The target is a DUF2147 domain-containing protein from Roseivirga.

Target sequence: MKLIATIFFLTMSVFNAPSDTADNILGDWWTEGKKAKVRIYKEDDRYSGEIIWLKASADNDHIIRDSNNEIESLKDRPLIGIDLIEGFTFKAPQWVGGKVYDPEKGKSYDCILKLDGNQLEVRGYMKMPLFGKSVFWKRVNETE

Starting minibinder: PSELAEVLARLNDPENAAEVRQMSDEELRSVARFLLNGDGDGEEDEEDRLYIEEAAELIRRAAQ

Folding the sequences together gives this model.
């Protein structure tokens, strides 16, 4: 057994470490007023959230596009499928270092997440979390 | 708005106050604008500007 194989084995053990608390935000979430459904997923040890459903699209049976985006080439993309939140790392008890996108303003803000039971606080902020605004998402359950 | 009130309440913390004291007037204005409406597209009339200036001043005074 070469030294490289031993190191590889130890790194696999680290991947089995208790990351279940960080993974508690995985799954589907209702934004405020059930205007959207967001699926939080994990990729490369970071957490992001994709819009998978929009009330406005369902009610009007058409595609809502990212028309307020400040980047011209992105204005025509459908809102369903974009990451509404992205790039979070878990630093207990919060998910930090990510961003939240506001499609109405076409702007992204620094963001932290806090989990309290089935409620996810999404706090967008400028400069530091002190200067922030929070919205609260609710976990989607089986009957939704 | 409740966001501004929350900021003012948390400026009793010396670390928060110290951070605010290091901010320029332009930075405080940007933050105040963000807290009041989150709209920075230049749709502001004169009354909006006055509210933003008042909020920035409140934050600065509370940080002393």
């Amino acid at each position: 057994m070469k030294l490289i194989a031993t190191i590889f084995f130890l790194t696999m053990s680290v991947f089995n470490a208790p990351s279940d608390t960080a993974d508690n935000i995985l799954g589907d979430w209702w934004t405020e007023g059930k205007k959207a459904k967001v699926r939080i997923y994990k990729e490369d040890d970071r957490y992001s959230g994709e819009i998978i459903w929009l009330k406005a699209s369902a009610d009007n049976d058409h595609i809502i596009r990212d028309s307020n985006n400040e980047i011209e080439s992105l204005k025509d993309r459908p809102l369903i499928g974009i990451d509404l939140i992205e790039g979070f790392t878990f630093k207990a008890p919060q998910w930090v270092g990510g961003k939240v996108y506001d499609p109405e303003k076409g702007k992204s803000y620094d963001c932290i997440l806090k989990l309290d039971g089935n409620q996810l606080e999404v706090r967008g902020y400028m400069k530091m979390p002190l200067f922030g605004k929070s919205v609260f998402w609710k976990r989607v359950n089986e009957t939704e | 708005p409740s966001e501004l009130a929350e900021v003012l309440a948390r400026l009793n913390d010396p670390e928060n106050a110290a951070e605010v004291r290091q901010m320029s007037d332009e930075e405080l204005r940007s933050v105040a604008r963000f807290l009041l409406n989150g709209d920075g597209d230049g749709e502001e009339d004169e009354e909006d500007r006055l509210y933003i200036e008042e909020a920035a001043e409140l934050i600065r005074r509370a940080a002393q």

The structures and effects described here come from a computational model, so they are plausible predictions that no experiment has checked.

The first step is E19Q/M23V. The binder's Glu19, in helix 2, rests against target Met128, and Met23, in the following loop, lies on target Lys127 and Phe131. Predicted binding is stronger, and this design becomes the template, the running best on which further mutations are made. Gln19 keeps its contact, while Val23 only grazes target Met128 and Phe131. A neutral amide may suit the nonpolar methionine better, though either mutation could be responsible.

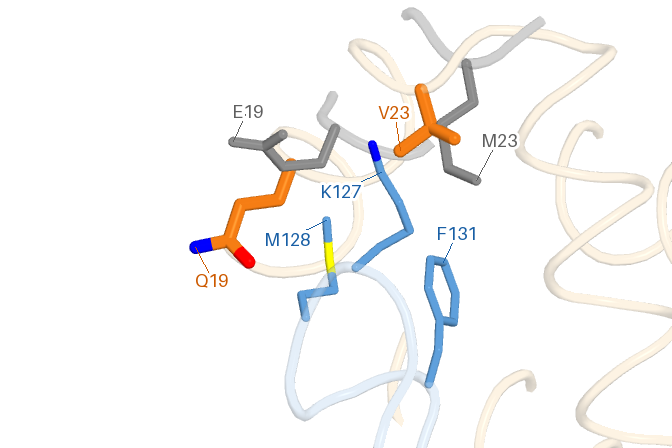
E19Q/M23V beside target Lys127, Met128 and Phe131, with old side chains gray, new ones orange and target residues blue. Here and below, any dashes link polar atoms that lie close in one sampled model; a bond that most other predictions lack is treated as absent in the text.

V31F replaces a helix 3 valine that sits against target Met126 and Phe131. Computed binding goes down sharply. The new ring keeps only the Phe131 contact, and binder Phe34 and Leu35 lose target Tyr125 and Phe131, respectively. The extra bulk probably displaces its neighbors.

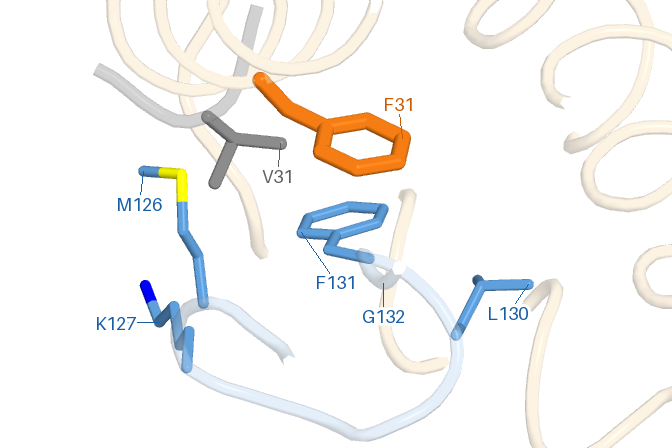
V31F with target Met126, Lys127 and Phe131.

In N16Y/F34Y, the original Asn16 touches target Leu130, while Phe34 nestles among target Tyr109, Tyr125, Met126 and Lys133, with a backbone hydrogen bond to that lysine. The pair badly underperforms in silico. Tyr16 hydrogen-bonds to the target Leu130 backbone, but the binder shifts, leaving Tyr34 against target Met126 and Lys127. The phenylalanine's site may have no room for a hydroxyl, although the two effects cannot be separated.

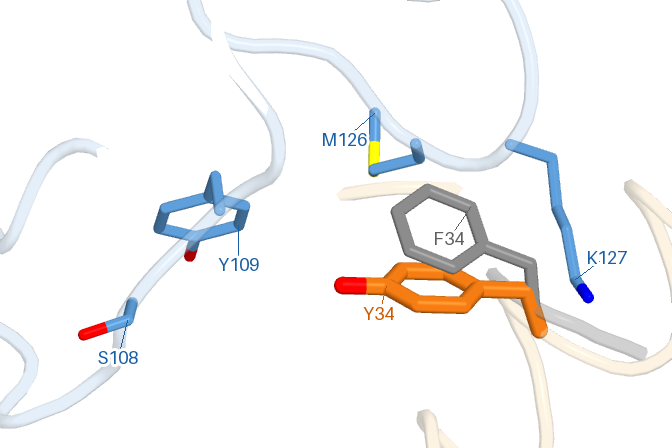
F34Y near target Tyr109, Met126 and Lys127, with the old binder overlaid on the new pose.

E3Q/E27T removes two binder charges: Glu3, in helix 1, lies against target Lys133, and Glu27, in helix 3, forms a salt bridge with target Lys127. Predicted binding is much weaker. Both replacements still touch their lysines, but the bridge is gone and binder Leu35 leaves target Phe131. Lost attraction to the lysines is a likely cause.

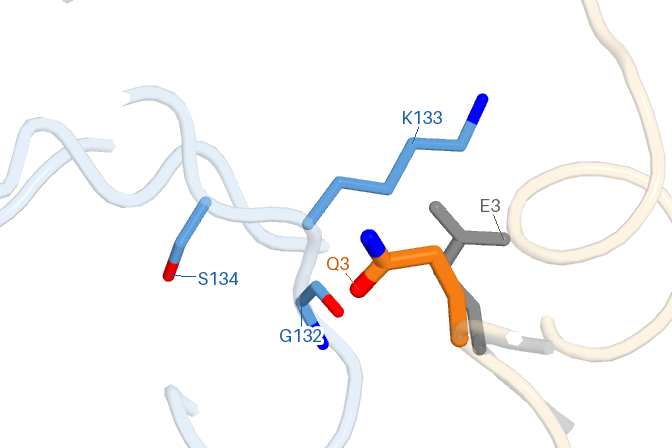
E3Q beside target Gly132, Lys133 and Ser134.

Next, V20T puts a hydroxyl on a helix 2 side chain that meets target Phe131. Computed binding goes up, and Thr20 joins the template. Threonine has nearly the shape of valine and touches the same ring, so the contacts do not explain the gain.

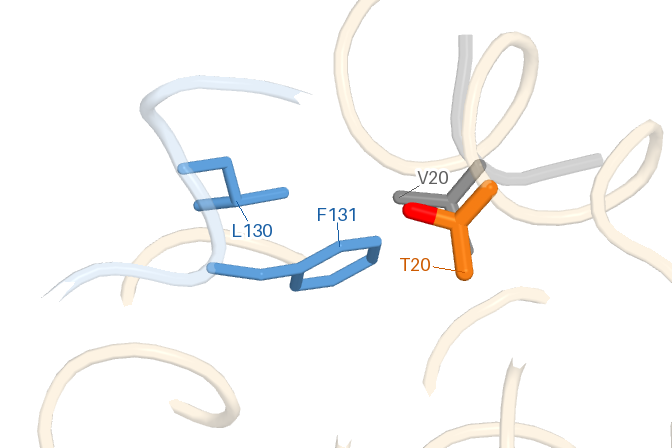
V20T with target Leu130 and Phe131.

L35V shortens another partner of target Phe131, this one in helix 3. The mutation is predicted to be very damaging. Val35 loses the ring and merely brushes target Lys133, which suggests that valine lacks the necessary reach.

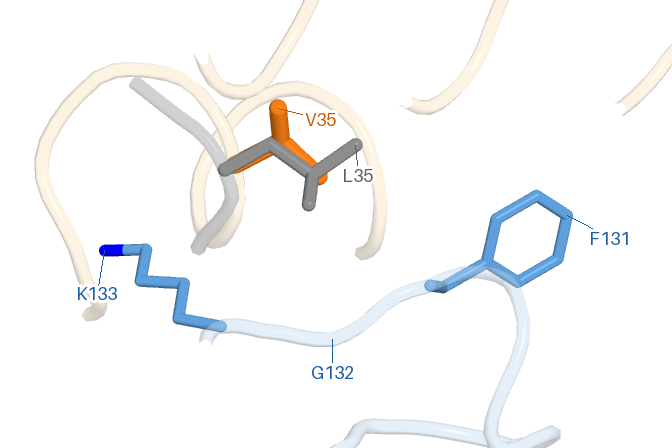
L35V near target Phe131, Gly132 and Lys133.

V31I/F34D alters Val31, now resting on target Phe131, and Phe34, which contacts target Tyr109, Tyr125, Met126, Gly132 and Lys133. Computed binding falls steeply. Ile31 adds target Met126, and Asp34 forms salt bridges with target Lys105 and Lys107 and a hydrogen bond to Tyr109, while binder Leu35 loses target Phe131. The new polar bonds probably cannot repay the loss of a broad aromatic surface, though neither mutation is tested alone.

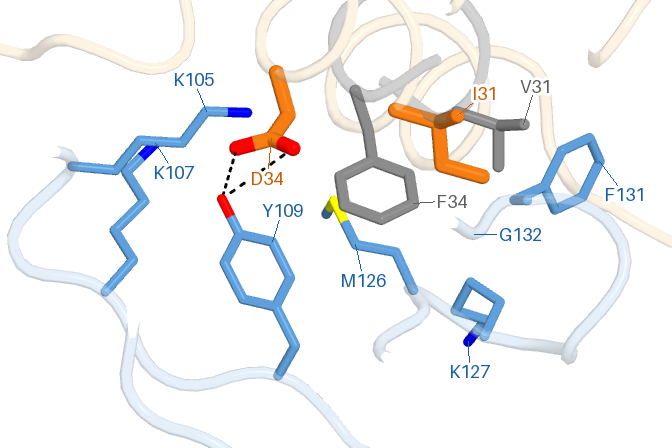
V31I/F34D among target Lys105, Lys107, Tyr109, Met126 and Phe131.

On helix 1, V7R/R10N changes Val7, which touches target Phe131, and Arg10, which lies along target Leu130. The variant underperforms by a wide margin in silico, and the model cannot place it reliably. A charge beside the phenyl ring or a shorter side chain at position 10 could be at fault, but there are no dependable contacts to judge by.

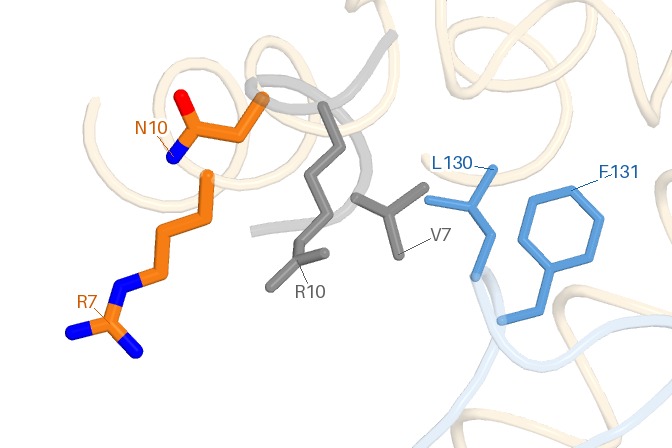
V7R/R10N overlaid on the template's pose, with target Leu130 and Phe131.

E3K/L35I reverses the charge next to target Lys133 and reshapes the leucine on target Phe131. Predicted binding is far weaker. Both contacts survive, and binder Leu11 even gains one with target Leu130. Repulsion between the lysines is a plausible reason, as is a poorer fit of the beta-branched isoleucine.

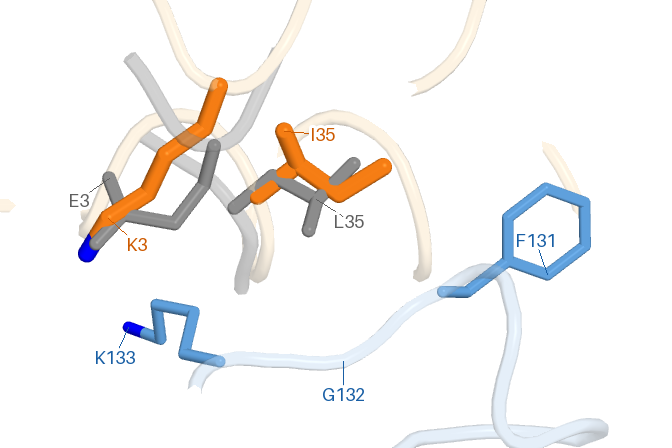
E3K/L35I with target Phe131, Gly132 and Lys133.

V23I enlarges the loop residue that skims target Lys127, Met128 and Phe131. It is predicted to be tolerated, with essentially no change, so the template keeps Val23. Ile23 settles more fully on target Phe131, but extra contact here seems to matter little.

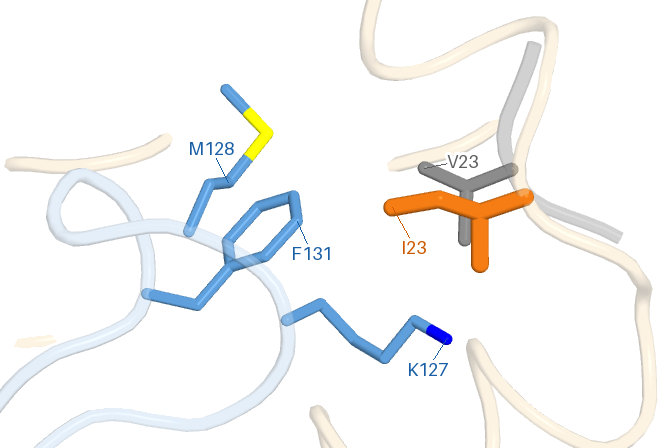
V23I beside target Lys127, Met128 and Phe131.

L11V/L28R concerns two leucines at the margin of the interface: Leu11 lightly touches target Leu130, and Leu28 target Phe131. Computed binding drops a long way. Val11 makes only glancing contacts, Arg28 finds no stable partner, and binder Leu35 comes off target Phe131. The leucines may help hold the binder's own helices in position.

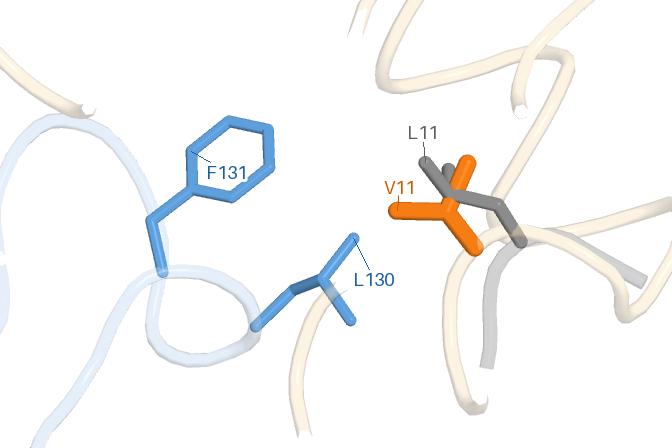
L11V near target Leu130 and Phe131.

F34H changes only the ring lodged among target Tyr109, Tyr125, Met126, Gly132 and Lys133. This step is predicted to be severely damaging, and no trustworthy bound arrangement emerges. Histidine is aromatic but smaller and more polar, so the site probably depends on phenylalanine's size and hydrophobicity.

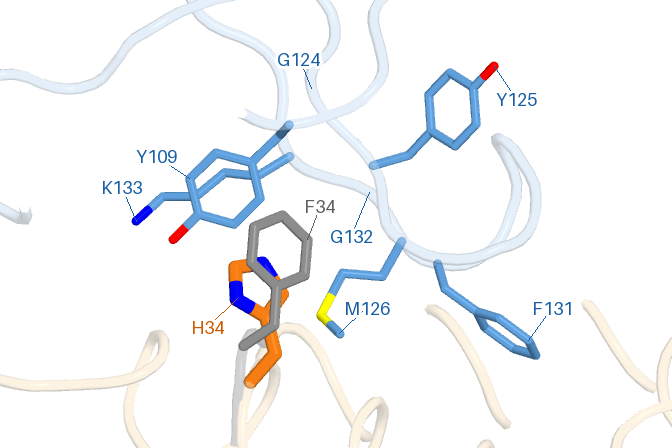
F34H among target Tyr109, Tyr125, Met126 and Lys133.

Q19D/F34Y tries tyrosine in that same site and replaces the glutamine on target Met128 with aspartate. Predicted binding is much weaker, and the binder's placement is uncertain. Both designs carrying Tyr34 fare poorly, which casts suspicion on the hydroxyl, although each has a second mutation.

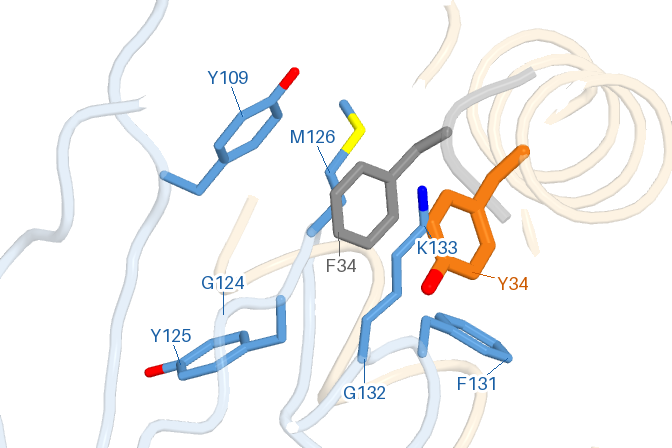
F34Y overlaid on the template's pose, with target Tyr109, Tyr125, Met126 and Lys133.

With E27I, the glutamate bridging to target Lys127 gives way to a hydrocarbon side chain. Computed binding goes down heavily. Ile27 hardly reaches the lysine. This single mutation points to the salt bridge as important, and suggests that its loss also hurts E3Q/E27T.

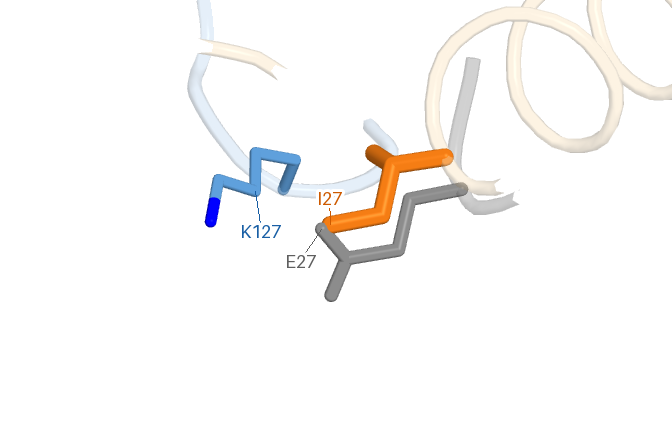
E27I beside target Lys127.

N37Y replaces a loop asparagine that hydrogen-bonds to target Lys133. It underperforms in silico, though less severely than E27I. Tyr37 gives up the bond for a faint contact with target Lys105, and binder Phe34 loses target Gly132. The small amide may help steady this end of helix 3.

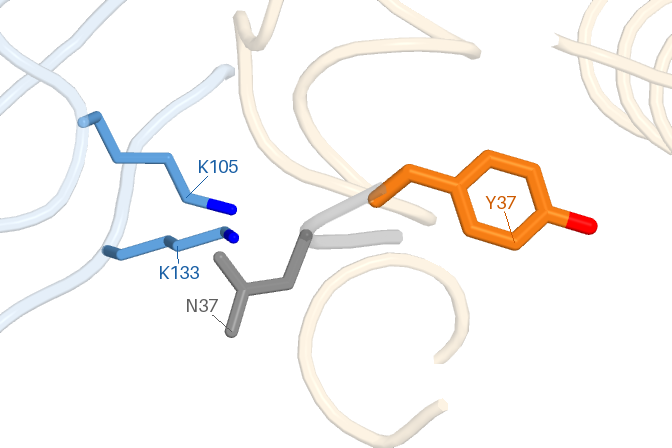
N37Y with target Lys105 and Lys133.

V7A/V31I shrinks one valine and enlarges another, both in contact with target Phe131. The pair outperforms the template in silico and is carried forward. Ala7 touches target Leu130 and Phe131, and Ile31 target Lys127 and Phe131. Binder Leu11 and Ile59, the latter in helix 4, also gain target Leu130 and Phe131, respectively, so the helices may close more snugly around these two residues. Neither mutation can take sole credit, but Asp34 now looks the likelier problem in V31I/F34D.

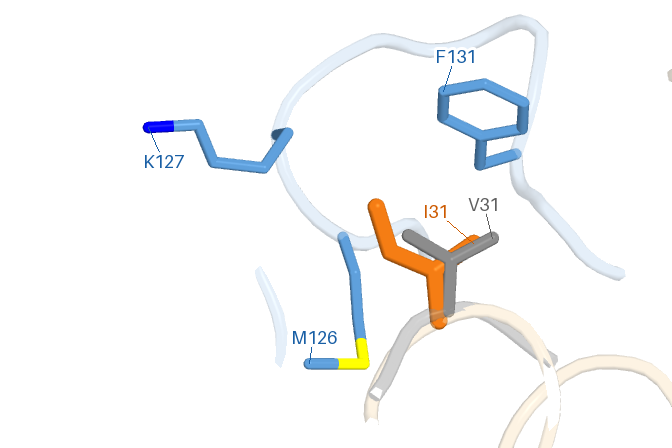
V31I with target Met126, Lys127 and Phe131.

N16L makes the helix 2 residue against target Leu130 nonpolar. Computed binding is about the same, and Asn16 stays. Leu16 keeps that contact, with no apparent benefit from its hydrophobicity.

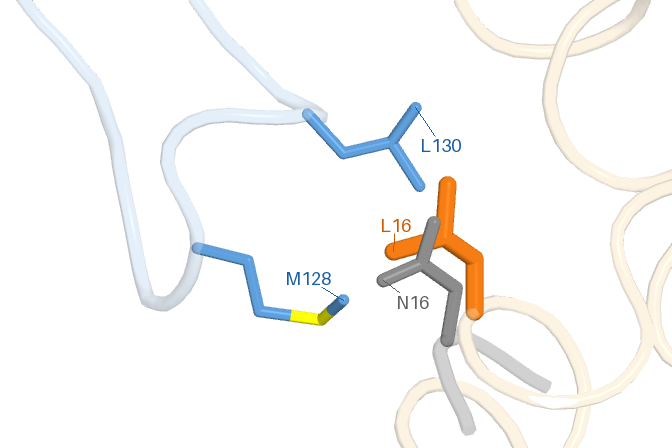
N16L near target Met128 and Leu130.

The best design carries V7A/E19Q/V20T/M23V/V31I. Its predicted binding is far stronger than that of the starting minibinder, and its interface is modelled with confidence.

Final sequence: PSELAEALARLNDPENAAQTRQVSDEELRSIARFLLNGDGDGEEDEEDRLYIEEAAELIRRAAQ

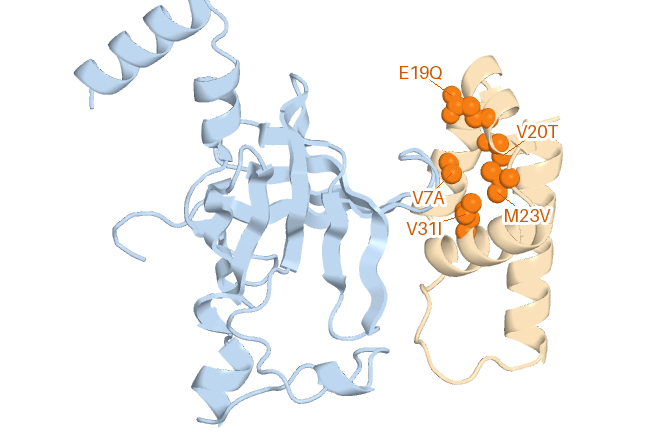
The final complex, with the target pale blue, the binder pale orange and side chains that differ from the start as orange spheres.

Against this target, the predictions favor a close, largely nonpolar cradle for its Leu130 and Phe131, built from binder Ala7, Leu11, Thr20, Ile31, Leu35 and Ile59 and edged by Arg10 and Asn16. Size matters within it: position 31 suits valine or, alongside Ala7, isoleucine, and position 35 does best with leucine. Position 34 favors phenylalanine, spread across target Tyr109, Tyr125, Met126, Gly132 and Lys133. The target's lysines call for polar partners, with Glu27 at Lys127, and Asn37 and probably Glu3 near Lys133. Binder positions 16 and 23 allow some latitude.

The predictions argue against a bulky ring at 31, a shorter side chain at 35, a more polar residue at 34, tyrosine at 37 and loss of the acid at 27. Positive charges at 3, 7 and 28 also look unfavorable, although that evidence comes only from paired mutations.